Target, a bacterial DUF2577 domain-containing protein: MNGYEQIIKLMRQQGEVNNLPVPRLAEMTAPAECDIGDLILDSDDLLVADHLKGELKKGDTVLVQRVNDETYAIIERLVEL

Starting design, a 66-residue minibinder: SNEEDLKETVKRFLRAYAAGDSERAEEALVEIALIQKEIAEENGMSPLEIIKLLIKVAEEARRELQ

Modelled complex:
């Protein structure tokens, strides 16, 4: 791991991330369920960009960002080749 | 401006992601967070307000890359 990669990793892990979390990739496990790595969120925990409403399905990769302790927002759907 | 910087950084993320360049994509995500922090601090924005801005900016960035 080079020095630049170490700096990037540290920034994700430190207080800058906690104050305004870094957007991260996540996977939809159902139309209203999203796996963010350490837990699966459902419609009670999720906000979605208006243009994505009703468009997400299992297997979609999305960009998410934490809003607060209880809520994550799905920012964008990402296309894979 | 900071908002234009945010949009250009989102475009860099989208291009890196589409190219399969995980390292460049991760770098861009970190920069997106830093620019968001600066915008929110300068304008007194709540977490939800800055996320609504990010959604708007990301849509603009995607459209410009089409």
């Amino acid at each position: 791991m080079n020095g630049y990669e170490q700096i990037i990793k540290l920034m994700r892990q430190q207080g800058e991330v906690n104050n305004l979390p870094v957007p991260r990739l996540a996977e939809m496990t159902a139309p209203a369920e999203c796996d963010i790595g350490d837990l699966i969120l459902d419609s009670d925990d999720l906000l979605v960009a208006d243009h994505l409403k009703g468009e997400l399905k299992k297997g979609d990769t999305v960009l998410v960002q934490r809003v607060n302790d209880e809520t994550y927002a799905i920012i964008e759907r990402l296309v894979e080749l | 401006s900071n908002e234009e910087d945010l949009k250009e950084t989102v475009k860099r993320f989208l291009r890196a992601y589409a190219a399969g360049d995980s390292e460049r994509a991760e770098e861009a995500l970190v920069e997106i967070a830093l620019i968001q922090k600066e915008i929110a601090e300068e304008n007194g924005m709540s977490p939800l307000e800055i996320i609504k801005l990010l959604i708007k900016v990301a849509e603009e960035a995607r459209r410009e890359l089409q």

The site was largely nonpolar. The binder's first helix lay against target L25, L63 and L78, its second against target L20, V22, P23 and a helix near the target's N-terminus, and its third against target A49, Q65, V67 and I75. Every structure and binding outcome here was computed, and nothing was measured. Each round edited the incumbent, the best design up to that point. Residues are the binder's unless marked as the target's.

## Round 1: L29Y and Q36F

With L29Y and Q36F, the design ranked far worse. In helix 2, L29 had rested against target P23 and L63, and Q36 had hydrogen-bonded to target Q65. The variant could not be docked reliably. Crowding by the rings or loss of the hydrogen bond could be responsible.

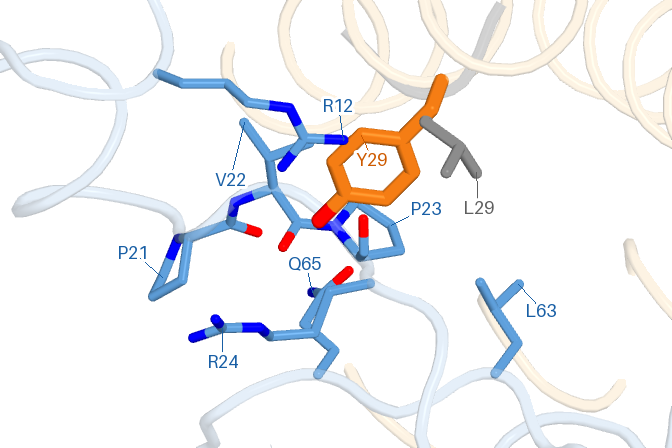
L29Y laid onto the earlier pose near target P23 and L63, with the old side chain gray, the new one orange and target residues blue. Each close-up shows one of several predicted models, with close polar atoms joined by dashes; some don't hold up in repeat predictions, and the text doesn't count them.

## Round 2: F13H and L54Y

F13H and L54Y left predicted binding essentially unchanged, and the incumbent stayed. In helix 1, histidine kept phenylalanine's contacts with target L63 and L78. In helix 3, tyrosine kept leucine's contact with target I75 and added a hydrogen bond to target E76. Either both edits were tolerated or their effects cancelled.

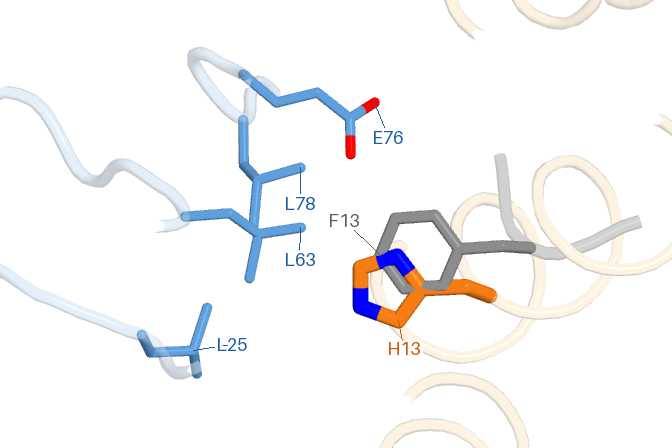
F13H beside target L25, L63 and L78.

## Round 3: K37Q

K37Q ranked about level with the incumbent and was not kept. Lysine and glutamine both leaned on target L20 from helix 2, suggesting that the positive charge mattered little.

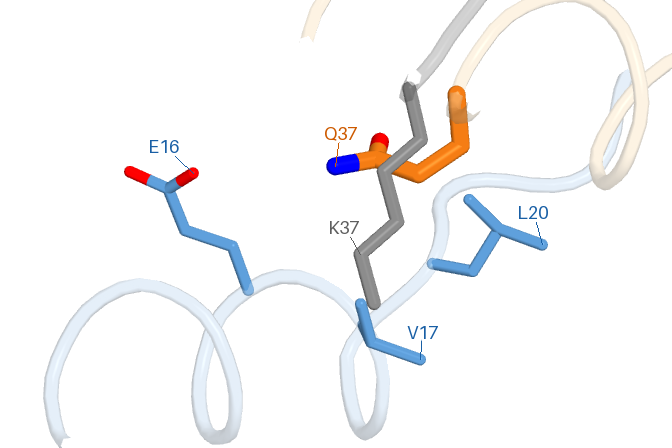
K37Q near target E16, V17 and L20.

## Round 4: A33R and A58R

Predicted binding was greatly reduced by A33R and A58R. A33 had sat against target V22, while A58 only grazed target I75 and E76. No trustworthy pose emerged. Long, charged side chains may not have fitted where methyl groups had been, though either edit could be responsible.

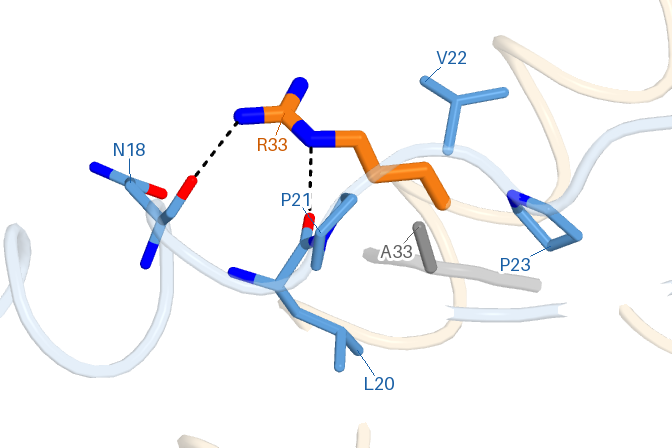
A33R near target L20, V22 and P23.

## Round 5: P47M and L65Y

P47M and L65Y improved predicted binding, and both entered the incumbent. At one end of helix 3, proline had only brushed target V67, whereas methionine lay against target P21 and V67. At the other, tyrosine reached target L81, where leucine had had no stable partner. R62 also gained a hydrogen bond to the backbone of target R77 and contact with target V79. Added nonpolar contact at either end plausibly helped.

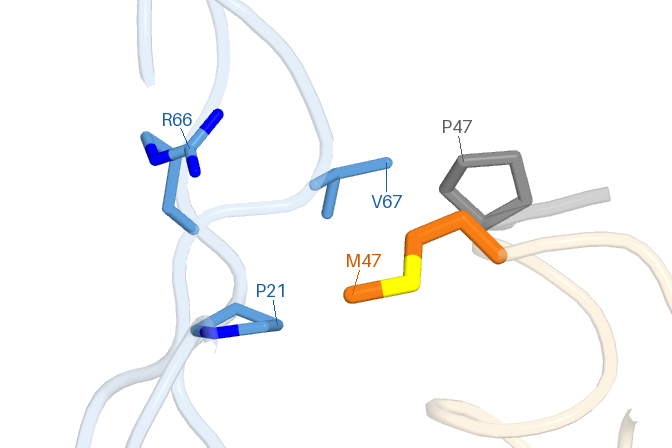
P47M beside target P21, R66 and V67.

## Round 6: L29I

L29I was predicted to weaken binding sharply. Isoleucine still met target P23 but lost target L63, and Y65 lost target L81. The two side chains are isomers, so shape was the likely cause: isoleucine branches next to the backbone and apparently could not match leucine's reach.

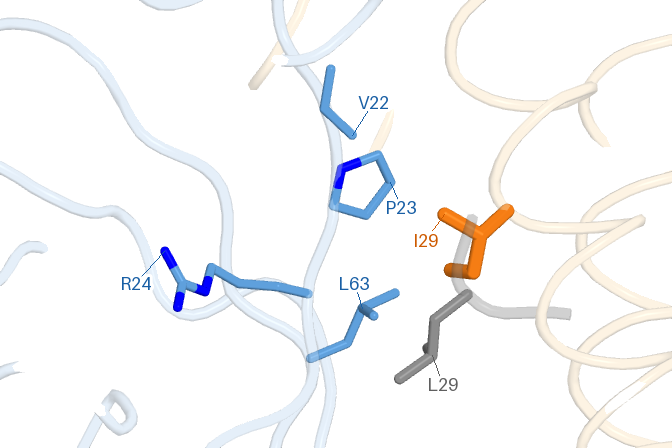
L29I near target P23 and L63.

## Round 7: M47N

The M47N variant ranked far below the incumbent. Asparagine hydrogen-bonded to the backbone of target V67 but gave up methionine's packing against target P21 and V67. The new bond seemed a poor exchange for covering that nonpolar patch.

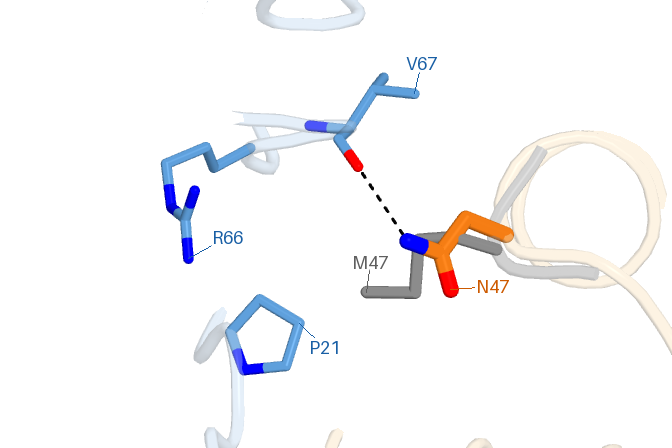
M47N beside target P21, R66 and V67.

## Round 8: Y17S and I51Y

Y17S with I51Y greatly reduced predicted binding. Y17 had covered target L25 and L78, and I51 had nestled against target Q65 and V67. The variant's placement was too uncertain to assign contacts. Serine may have left a gap, or tyrosine may have overfilled its space.

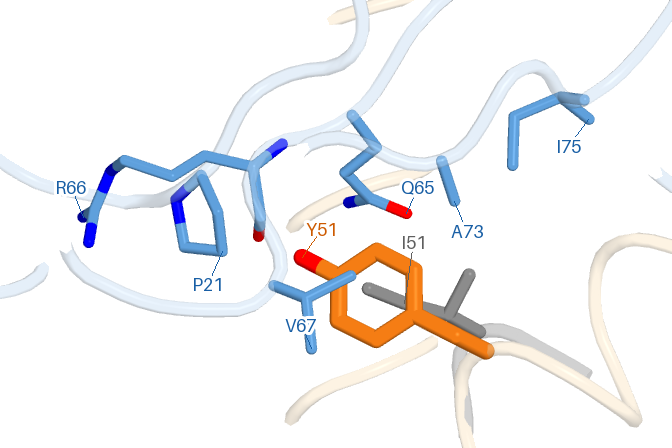
I51Y laid onto the earlier pose near target Q65, V67 and A73.

## Round 9: A58P and E59M

After A58P and E59M, the design ranked worse. Proline pressed against target E76, and methionine touched target H51 as glutamate had. Further along, R62 lost its contacts with target R77 and V79, and Y65 lost target L81. Proline lacks the backbone NH that a helix uses, so it may have disturbed the end of helix 3.

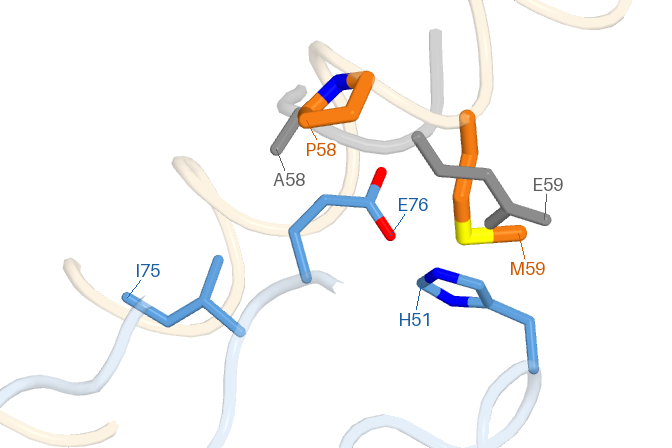
E59M and A58P near target H51, I75 and E76.

## Round 10: A18Q and I32L

A18Q and I32L were predicted to weaken binding substantially. Alanine had fitted against target L81, which the larger, polar glutamine only skimmed. Position 32 stayed marginal to target P23. F13 lost target L63 and R62 lost target R77 and V79, hinting at a wider disturbance that could not be assigned to one edit.

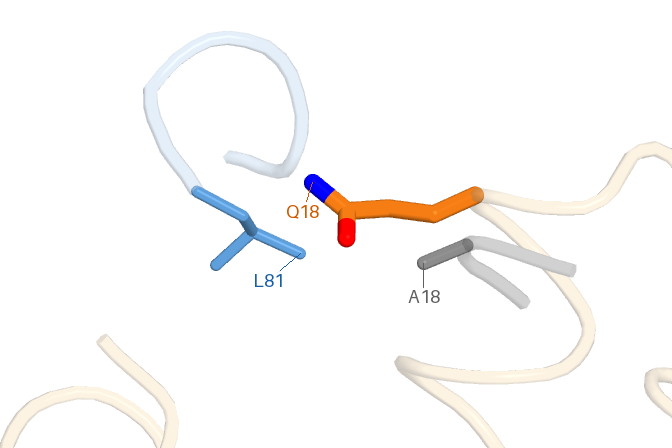
A18Q beside target L81.

## Round 11: L14V and L54W

Predicted binding fell steeply with L14V and L54W. The shorter valine lost leucine's contact with target L81. Tryptophan kept target I75 and added target P23 and L63, yet R62 and Y65 lost contacts near the target's C-terminus. Any local gain from the large ring was apparently outweighed.

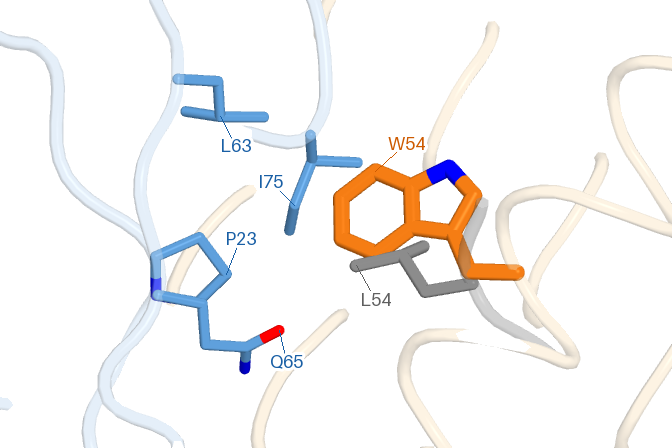
L54W near target P23, L63 and I75, with the old binder laid onto the new pose.

## Round 12: F13W and A33S

The pair F13W and A33S ranked worse. Tryptophan still met target L63 and L78, and serine still met target V22, although R62 lost target V79 and Y65 lost target L81. The contacts at the edited positions did not explain the decline.

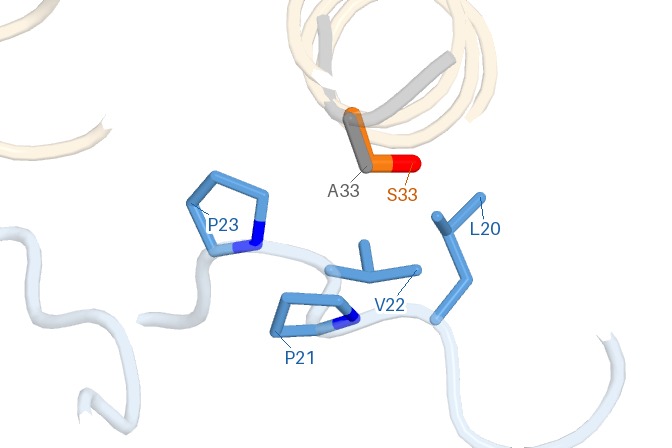
A33S near target L20, V22 and P23.

## Round 13: Y17F and R62K

Y17F and R62K were predicted to strengthen binding, and both were carried forward. Phenylalanine, lacking tyrosine's hydroxyl, kept target L25 and L78 and added target T61. Lysine gave up arginine's contact with target V79 but kept the hydrogen bond to the backbone of target R77, despite their like charges, and formed a salt bridge with target E76. Either the less polar ring or the charge pairing could have helped.

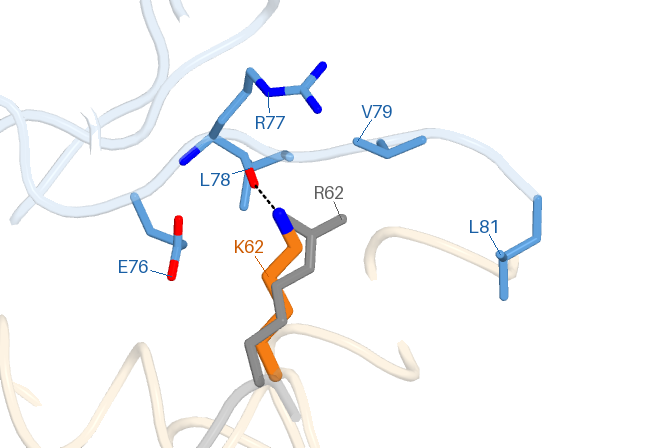
R62K beside target E76, R77 and V79.

## Round 14: L14A and G44D

With L14A and G44D, predicted binding was much reduced. L14 had lightly touched target L78, and the backbone of G44, in a loop, had hydrogen-bonded to target Q13. Neither replacement held a steady contact. The binder shifted, and K62 lost its packing against target E76 and its bond to target R77. Leucine may have supported the fold, or the loop may have needed glycine's flexibility.

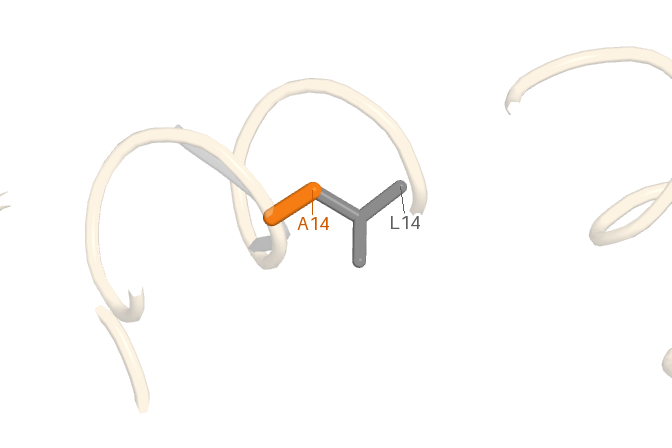
L14A with the old binder laid onto the new pose and no target residue close enough to draw.

## Round 15: I51T and K62P

I51T and K62P ranked far worse. Threonine kept target V67 and hydrogen-bonded to target Q65, but offered less nonpolar surface than isoleucine. Proline lost lysine's salt bridge to target E76 and hydrogen bond to target R77, and Y65 lost target L81. Weaker packing, lost polar bonds and a distorted helix were all possible causes.

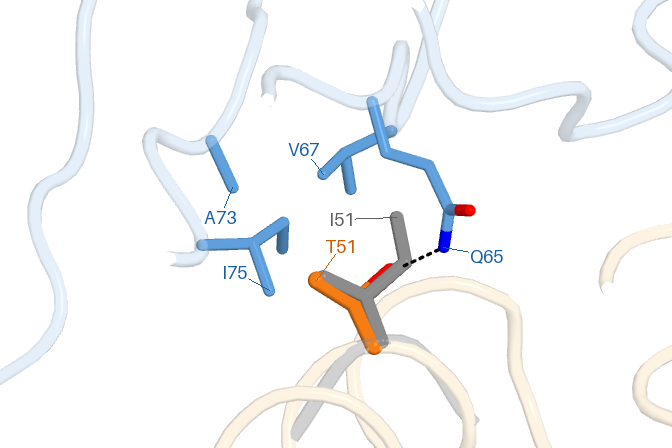
I51T near target Q65 and V67, with the old binder laid onto the new pose.

## Round 16: I55Q

I55Q improved predicted binding and became the incumbent. In helix 3, glutamine preserved isoleucine's contacts with target A49 and I75 while adding hydrogen bonds to the backbone of target L47 and I74. Q66 also bonded to the backbone of target E80, though K62 lost its salt bridge. Unlike asparagine at 47, this amide added bonds without surrendering packing, which probably explained the gain.

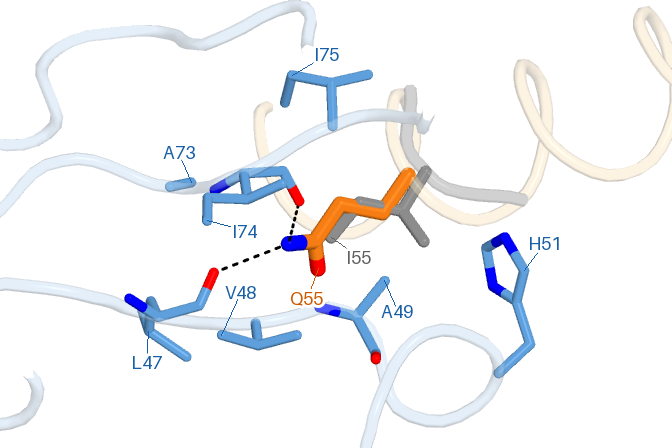
I55Q among target L47, A49, I74 and I75.

## Round 17: A58V

A58V was predicted to weaken binding greatly. Valine made fuller contact than alanine with target I75 and E76, and the K62 salt bridge returned. However, Q55 lost its bond to target L47, and F17 and K62 lost target L81. The extra bulk probably wedged the surfaces apart, consistent with the poorer variants carrying arginine or proline here.

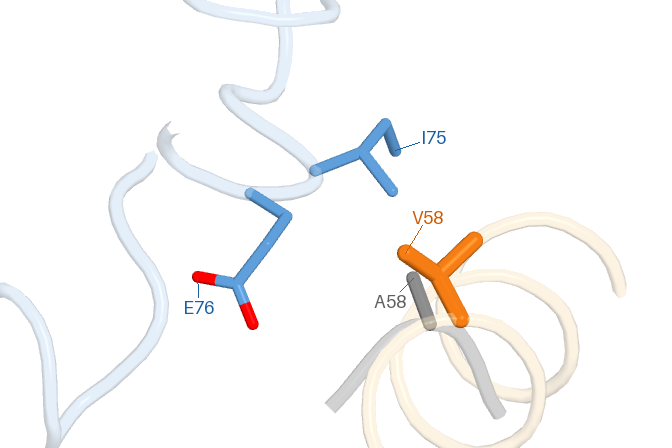
A58V beside target I75 and E76.

## Round 18: M47P and Q55I

M47P and Q55I, both returns to starting residues, ranked worse. Methionine had by now reached target E16, L20 and V67, whereas proline only grazed target V67. Isoleucine kept target A49 and I75 but could not make glutamine's hydrogen bonds. The result agreed with rounds 5 and 16, without separating the two edits.

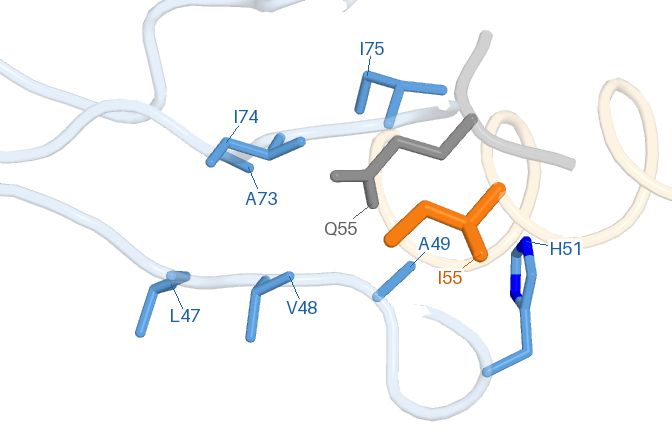
Q55I among target L47, A49, I74 and I75.

## The final design

The best design came from round 16 and carried Y17F, P47M, I55Q, R62K and L65Y. It ranked far better than the start, with a confidently predicted interface.

Final sequence: SNEEDLKETVKRFLRAFAAGDSERAEEALVEIALIQKEIAEENGMSMLEIIKLLQKVAEEAKREYQ

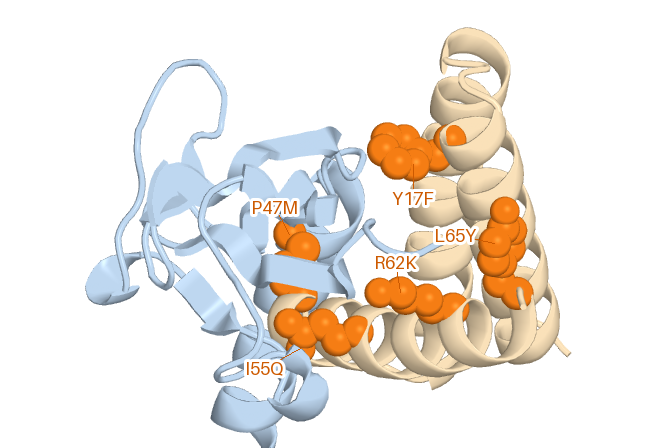
The final complex, with the target pale blue, the binder pale orange and side chains that differ from the start as orange spheres.

## What the target wants

The predictions favored closely fitted nonpolar side chains: F13 and F17 over target L25, L63 and L78, L29 between target P23 and L63, M47 and I51 around target L20 and V67, and L54 against target I75. L14, F17, A18 and Y65 gathered around target L81, and poorer variants often lost contact there.

Polar residues were favored where they reached the target's backbone while still packing, as Q55 did at target L47 and I74, and K62 at target R77 and V79. Single edits gave the firmest support to leucine at 29, methionine at 47, glutamine at 55 and alanine at 58, while position 37 accepted lysine or glutamine.

The predictions disfavored isoleucine at 29, extra bulk at 58 and trading packing for a hydrogen bond at 47. Paired edits gave weaker warnings against shortening L14, replacing A18, A33 or I51, and placing proline inside helix 3.